Engineer: The target is a TonB C-terminal domain-containing protein from Halorhodospira, possibly just one domain of it: MDQEREAQRQQQLDDERQRLQQERQQAEEQQRLEGLQNRYMRAIADSVESSWSRPRGTPEGLEAVIRVSFTRDGTVRRVEVVDGSGDSGFDRSVEQAVHRASPVPFPDSDEAALQQRMSTITFRFAPDRS

The starting binder is a nanobody, numbered sequentially along its chain: EVQLVESGGGLVQPGGSLRLSCVGSGRTFNIVAWGWYRQAPGQEPEFLARIITARSIDYADSVKGRFTISRDLAKSTVYLQMDYLKPEDTAVYYCNADLGVPPDEAWGQGTQVTVSS

Predicted structure:
Amino acid sequence: MDQEREAQRQQQLDDERQRLQQERQQAEEQQRLEGLQNRYMRAIADSVESSWSRPRGTPEGLEAVIRVSFTRDGTVRRVEVVDGSGDSGFDRSVEQAVHRASPVPFPDSDEAALQQRMSTITFRFAPDRS
Amino acid sequence: EVQLVESGGGLVQPGGSLRLSCVGSGRTFNIVAWGWYRQAPGQEPEFLARIITARSIDYADSVKGRFTISRDLAKSTVYLQMDYLKPEDTAVYYCNADLGVPPDEAWGQGTQVTVSS
Repeated sequence: MDQEREAQRQQQLDDERQRLQQERQQAEEQQRLEGLQNRYMRAIADSVESSWSRPRGTPEGLEAVIRVSFTRDGTVRRVEVVDGSGDSGFDRSVEQAVHRASPVPFPDSDEAALQQRMSTITFRFAPDRS
Repeated sequence: EVQLVESGGGLVQPGGSLRLSCVGSGRTFNIVAWGWYRQAPGQEPEFLARIITARSIDYADSVKGRFTISRDLAKSTVYLQMDYLKPEDTAVYYCNADLGVPPDEAWGQGTQVTVSS
């Protein structure tokens, strides 16, 4: 009877220790994935900016918000201007830059969950904001 | 990783004005839209305003013409100018940011606005 209570108490302590360890591991993995996602988002934005050519005669300070979808290898599938700049030449130049940046830096199969999460992203393109 | 902090709330008389600020910090480079919401005790949160770009600003009908959202991208700050305040504007006001990868968003802790006669 006393041995059964002690064994049950020890099992409860072991279960709690395992639960706490799992929670710590999950938090560390989530932070790692968030960091990796942010690195890819920045790399994609930089790749688009590097591929962008400013159209002649457009005002400075324009911005657009763009939604882009990708295949698993980072090939651009679709580009949508979610909120344009008010200047159609600028907006078209941004779409062209996205296509020229294809394939973008993108998570590979080692990060399948992140690949899926980033299959469609939205970002702001504001080249004069630096 | 994105943190939003509201300020500028307080007590004001009916007909008065307040300007709320919301400063973003951390990994703010991918904030694609900012918004303001409010919640009075015992009520559901109410959308007030959203800004995506200077050309894409939406307001709730209840505040259109009285409230103005604006932003300063260099300071990662969004503002809500509130004019002609009424007792029914009394609430906690919250700042929100859309982070560009659904459903990622950030919320501030809120700032109290009290409009009393």

Where does it sit?

Analyst: Across helices and strands. On the target, CDR1 meets helical Asn38, Met41 and Arg42 and the strand around Thr122. CDR2 covers the target's Glu63, Val65 and Asp83, while CDR3 reaches its Gln37, Met41, Arg117 and Thr122. All structures and binding changes here are predictions, not measurements.

Engineer: With that design as the reference, what does p.Trp34Phe/p.Gly100Glu do?

Analyst: It underperforms badly in silico, with no reliable placement. In the reference, Trp34 of CDR1 grazes the target's Arg124, and Gly100 of CDR3 hydrogen-bonds to the target's Thr122, backbone to backbone. Glutamate may crowd that pairing, but this trial cannot separate the replacements.

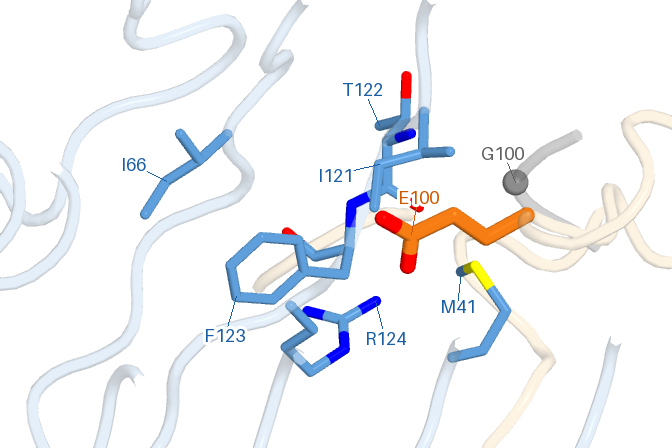
The p.Gly100Glu replacement overlaid on the reference pose, old residue gray, new orange, and target residues, including Met41 and Ile121 to Arg124, blue. Dashes in these pictures mark polar contacts in a single prediction; only those that persist from model to model count as bonds in the text.

Engineer: What about p.Pro102Gly, in CDR3?

Analyst: The modelled interaction gets much stronger, and this becomes the reference. Proline has no lasting contact, and glycine only brushes the target's Arg117 and Thr120, too little to explain the gain. Removing the rigid ring may let the loop settle better.

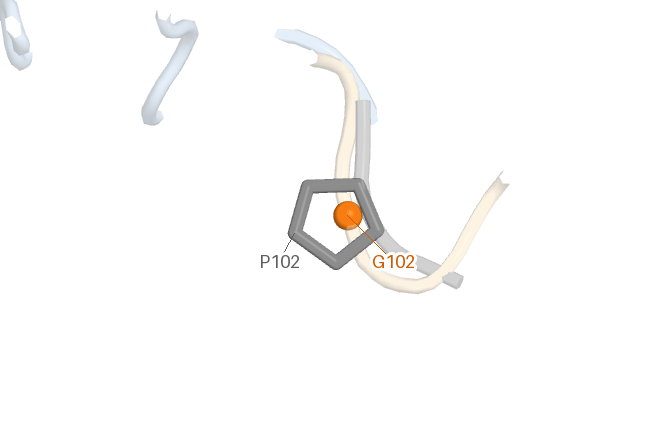
The p.Pro102Gly replacement, with no target residue near enough to draw.

Engineer: And p.Ser56Asn, in CDR2?

Analyst: The predicted effect is neutral, so the reference stays. Serine skims the target's Asp83, whereas the longer asparagine rests against it and forms a hydrogen bond. An amide suits a carboxylate, yet the bond brings no evident gain.

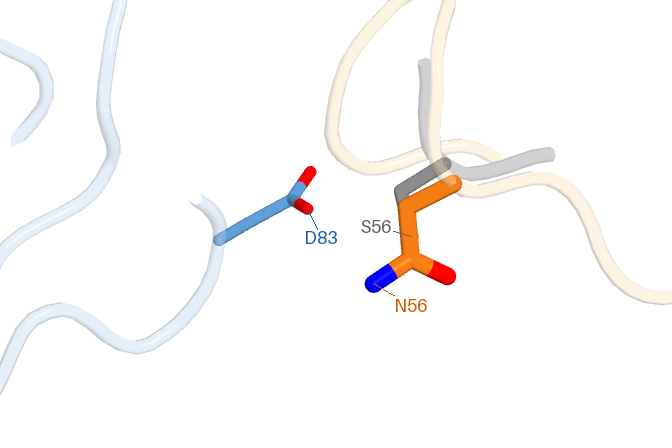
The p.Ser56Asn replacement beside target Asp83.

Engineer: How does p.Gly100Glu/p.Val101Ile fare?

Analyst: It is predicted to destabilize the complex severely, leaving no trustworthy pose. The binder's Val101 normally nestles against the target's Gln37, Met41 and Arg117. Isoleucine adds bulk there, but glutamate at 100 is shared with the first trial and is the likelier cause.

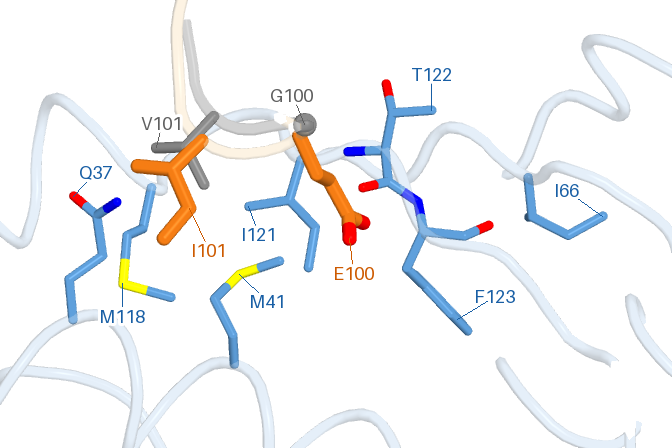
The p.Gly100Glu/p.Val101Ile pair overlaid on the reference pose, near target Gln37, Met41 and Thr122.

Engineer: Next is p.Phe29Tyr/p.Val101Ala.

Analyst: The predicted effect is strongly negative, and the placement is uncertain. Phe29 of CDR1 lies against the target's Met41 and Arg42, so both replaced residues touch that methionine. Tyrosine adds a polar hydroxyl and alanine offers less hydrophobic surface; either could be responsible.

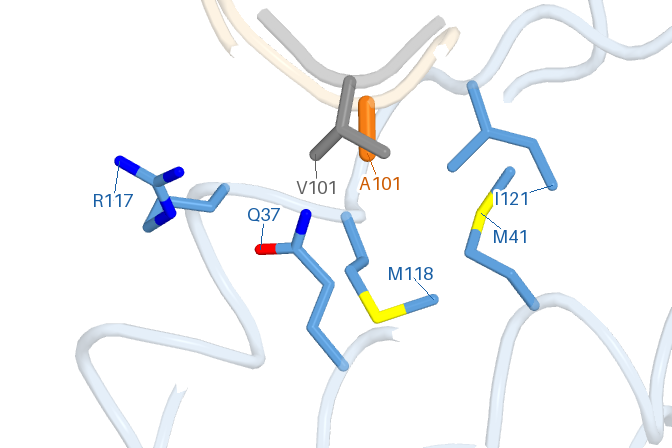
The p.Val101Ala replacement with target Gln37, Met41 and Arg117.

Engineer: What happens with p.Phe29His/p.Asp104Glu?

Analyst: The modelled interaction gets far weaker, without a dependable pose. Asp104 of CDR3 ordinarily hydrogen-bonds to the target's Gln37 and forms a salt bridge with its Arg117. Glutamate keeps the charge but may overreach, while histidine puts a more polar ring by the target's Met41. Their effects are entangled.

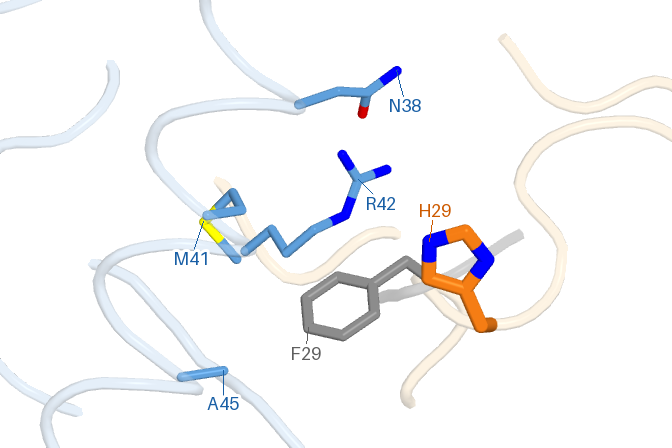
The p.Phe29His replacement with target Asn38, Met41, Arg42 and Ala45.

Engineer: And p.Arg27Leu/p.Ala54Ser?

Analyst: It performs on par with the reference in silico and is not kept. In CDR1, leucine leans on the target's Asn38 as arginine does. In CDR2, the backbone hydrogen bond from 54 to the target's Glu63 fades to a light touch, while the binder's Trp34 gains contact with target Arg124. These shifts may offset each other.

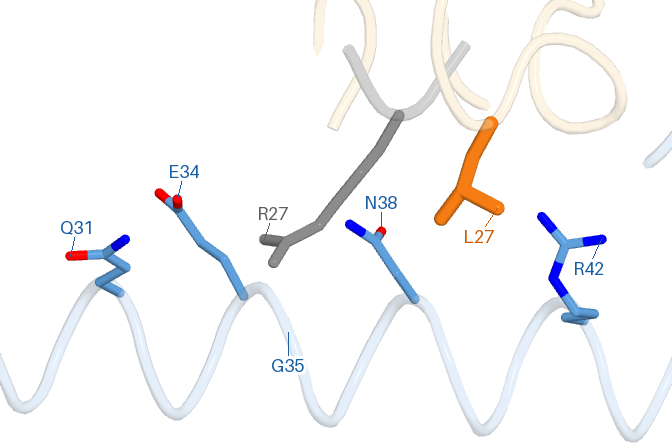
The p.Arg27Leu replacement near target Glu34, Asn38 and Arg42.

Engineer: What does p.Gly100Leu do alone?

Analyst: It is predicted to destabilize the complex greatly, and no convincing pose emerges. This isolates the binder position that pairs with the target's Thr122. Since uncharged leucine fares as poorly as the glutamate variants, I infer that the pairing needs glycine's small size or backbone freedom.

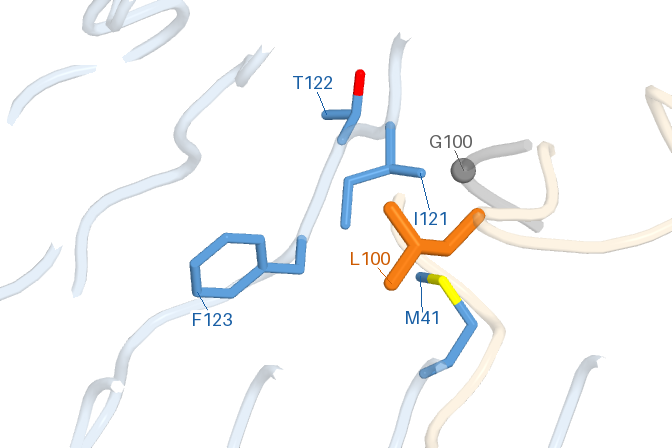
The p.Gly100Leu replacement overlaid on the reference pose, with target Met41 and Ile121 to Phe123.

Engineer: How about p.Arg27Ser/p.Phe29Gln?

Analyst: The modelled interaction is essentially unchanged, as is the reference. Serine hydrogen-bonds to the target's Asn38, while glutamine gives up the packing on target Met41 and only grazes Arg42 beside it. The new bond may compensate; in this pairing, at least, the binder needs no ring at 29.

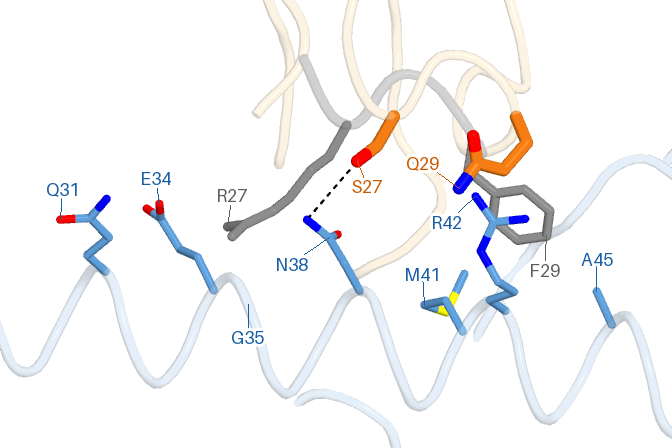
The p.Arg27Ser/p.Phe29Gln pair near target Asn38, Met41 and Arg42.

Engineer: Then p.Phe29Pro/p.Thr53Phe?

Analyst: It underperforms by a wide margin in silico and cannot be placed reliably. Thr53 of CDR2 sits against the target's Glu63 and Asp83, hydrogen-bonding to the latter. Phenylalanine brings bulk and no hydroxyl to that acidic patch, though proline could also distort CDR1.

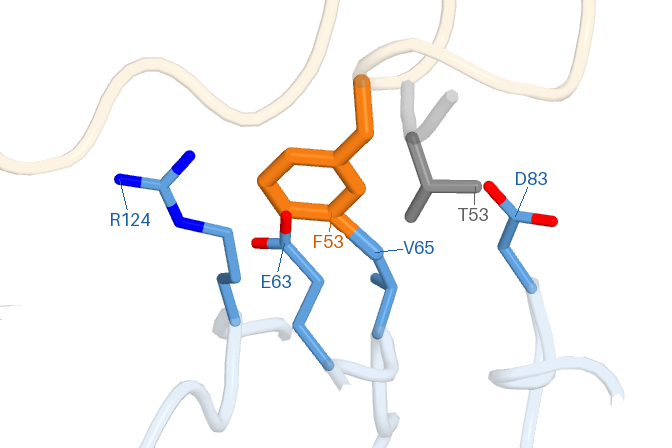
The p.Thr53Phe replacement with target Glu63, Val65, Asp83 and Arg124.

Engineer: What of p.Arg27Ser/p.Thr53His?

Analyst: Here the predicted effect is sharply negative, with the pose unresolved. Serine at binder position 27 is tolerated in an earlier pair, so suspicion falls on histidine. It can hydrogen-bond, but like phenylalanine it may be too large for threonine's place beside the target's Asp83.

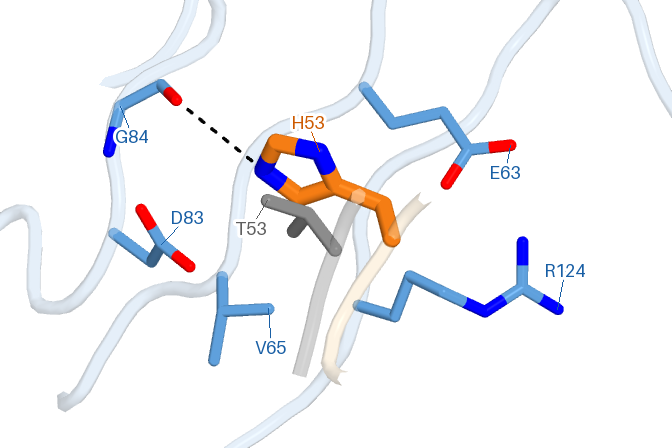
The p.Thr53His replacement with target Glu63, Val65, Asp83 and Arg124.

Engineer: And p.Phe29Tyr/p.Gly100Gln?

Analyst: The modelled interaction weakens drastically, and no credible pose remains. Glutamine is another sizeable side chain where the binder's backbone meets the target's Thr122. That could suffice, so the trial says little about tyrosine against the target's Met41 and Arg42.

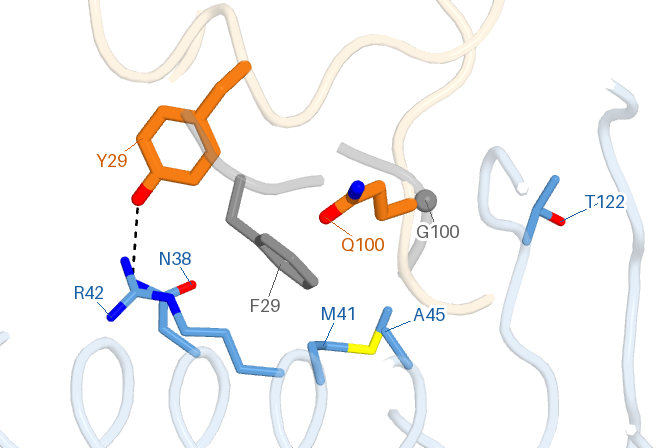
The p.Phe29Tyr/p.Gly100Gln pair with target Met41, Arg42 and Thr122.

Engineer: What comes of p.Ile31Phe/p.Gly102Ser?

Analyst: The predicted effect is negligible, and neither is kept. Position 31 in CDR1 goes from brushing the target's Arg124 to a backbone hydrogen bond with it, and serine at 102 still skims target Arg117. Meanwhile, binder Arg27 loses its packing on target Asn38, and binder Val101 on target Arg117. Serine's tolerance suggests that losing proline matters more than having glycine.

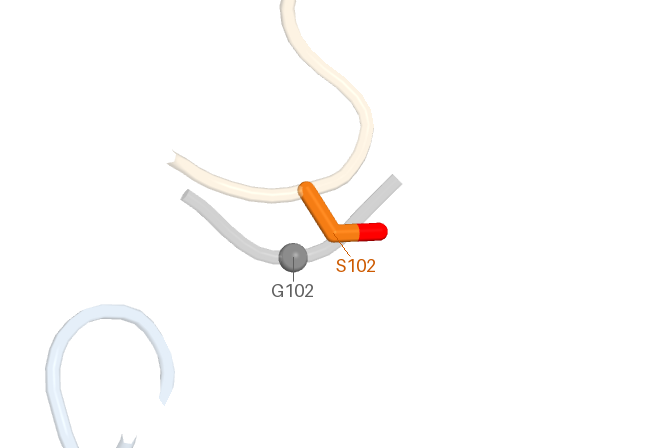
The p.Gly102Ser replacement, with no target residue within drawing range.

Engineer: How does p.Val32Ile compare?

Analyst: It matches the reference in silico without displacing it. Both versions of this CDR1 residue rest on the target's Thr122 and Phe123 and make a backbone hydrogen bond to its Arg124. The extra carbon apparently fits but adds nothing.

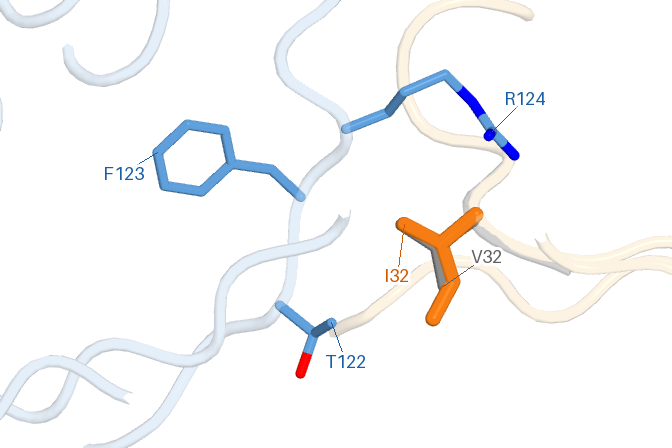
The p.Val32Ile replacement against target Thr122, Phe123 and Arg124.

Engineer: And p.Ala54Gly/p.Asp104Ser?

Analyst: A large destabilization of the complex is predicted, with no secure placement. Serine cannot reproduce aspartate's salt bridge to the target's Arg117, and glycine may loosen the CDR2 backbone that bonds to target Glu63. Both variants altering the binder's Asp104 fare poorly, but neither isolates it.

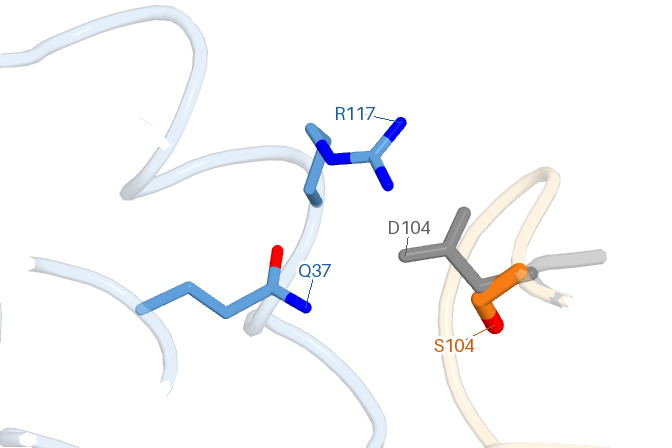
The p.Asp104Ser replacement overlaid on the reference pose, with target Gln37 and Arg117.

Engineer: What about p.Ile31Tyr/p.Ser56Asn?

Analyst: It outperforms the reference in silico and takes its place. Tyrosine makes a backbone hydrogen bond to the target's Arg124, and asparagine again bonds to its Asp83. Binder Val32 loses packing on target Phe123, as does binder Arg55 on target Ser85. Asparagine alone is neutral, which points to tyrosine or the combination. The phenylalanine variant has the same backbone bond without a gain, so that bond is an incomplete explanation.

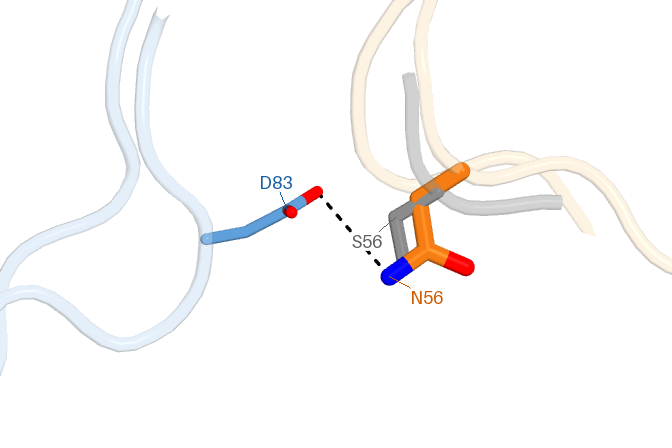
The p.Ser56Asn replacement next to target Asp83.

Engineer: And p.Asn30Met/p.Arg55Asn?

Analyst: The pair is predicted to stabilize the complex and becomes the reference. In CDR1, methionine only grazes the target's Asn38, as asparagine does. In CDR2, arginine's packing on target Gly86 gives way to a hydrogen bond with the backbone of target Ser85. A short amide plausibly suits that loop, though neither replacement is tested alone.

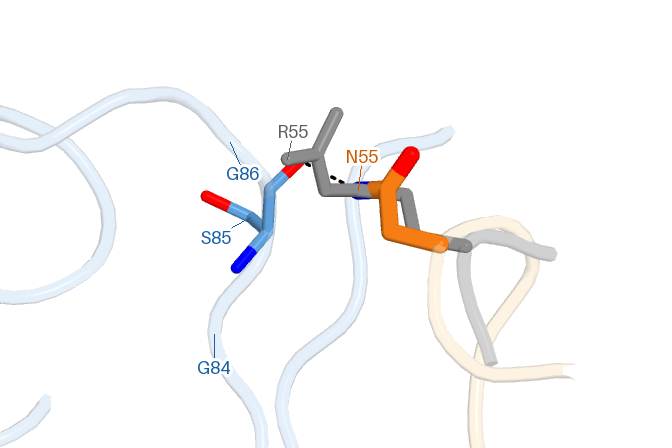
The p.Arg55Asn replacement beside target Gly84, Ser85 and Gly86.

Engineer: Which design is best overall?

Analyst: That one, carrying p.Asn30Met/p.Ile31Tyr/p.Arg55Asn/p.Ser56Asn/p.Pro102Gly. It far outperforms the start in silico, and its interface is predicted with confidence.

Its sequence is: EVQLVESGGGLVQPGGSLRLSCVGSGRTFMYVAWGWYRQAPGQEPEFLARIITANNIDYADSVKGRFTISRDLAKSTVYLQMDYLKPEDTAVYYCNADLGVGPDEAWGQGTQVTVSS

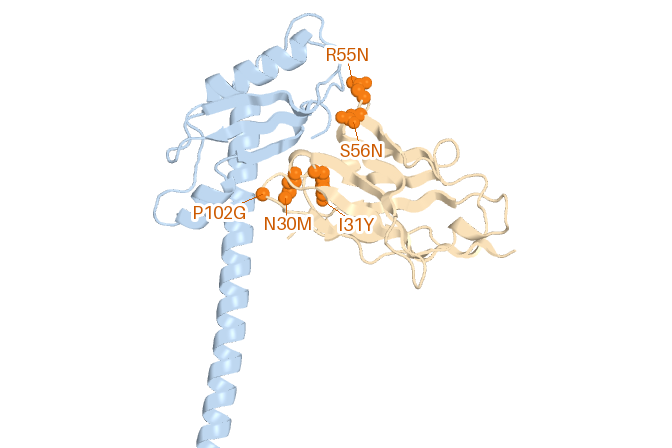
The whole final complex, target pale blue and binder pale orange, with side chains that differ from the start as orange spheres.

Engineer: So what does this target want from a binder?

Analyst: The predictions favor backbone hydrogen bonds along its Thr122 to Arg124 strand, with glycine at binder position 100, valine or isoleucine at 32 and tyrosine at 31. Its Met41 is covered by the binder's hydrophobic Phe29 and Val101, although 29 allows glutamine alongside Ser27. Its Gln37 and Arg117 pair with the binder's acidic Asp104, and its Glu63 with framework Arg71. Around its Asp83 and Ser85, the models favor compact polar binder residues: Thr53, Asn55 and Asn56.

They most clearly disfavor proline at binder position 102 and sizeable side chains at 100. Rings at 53 and replacements at 101 or 104 also look risky, though that evidence comes only from paired changes.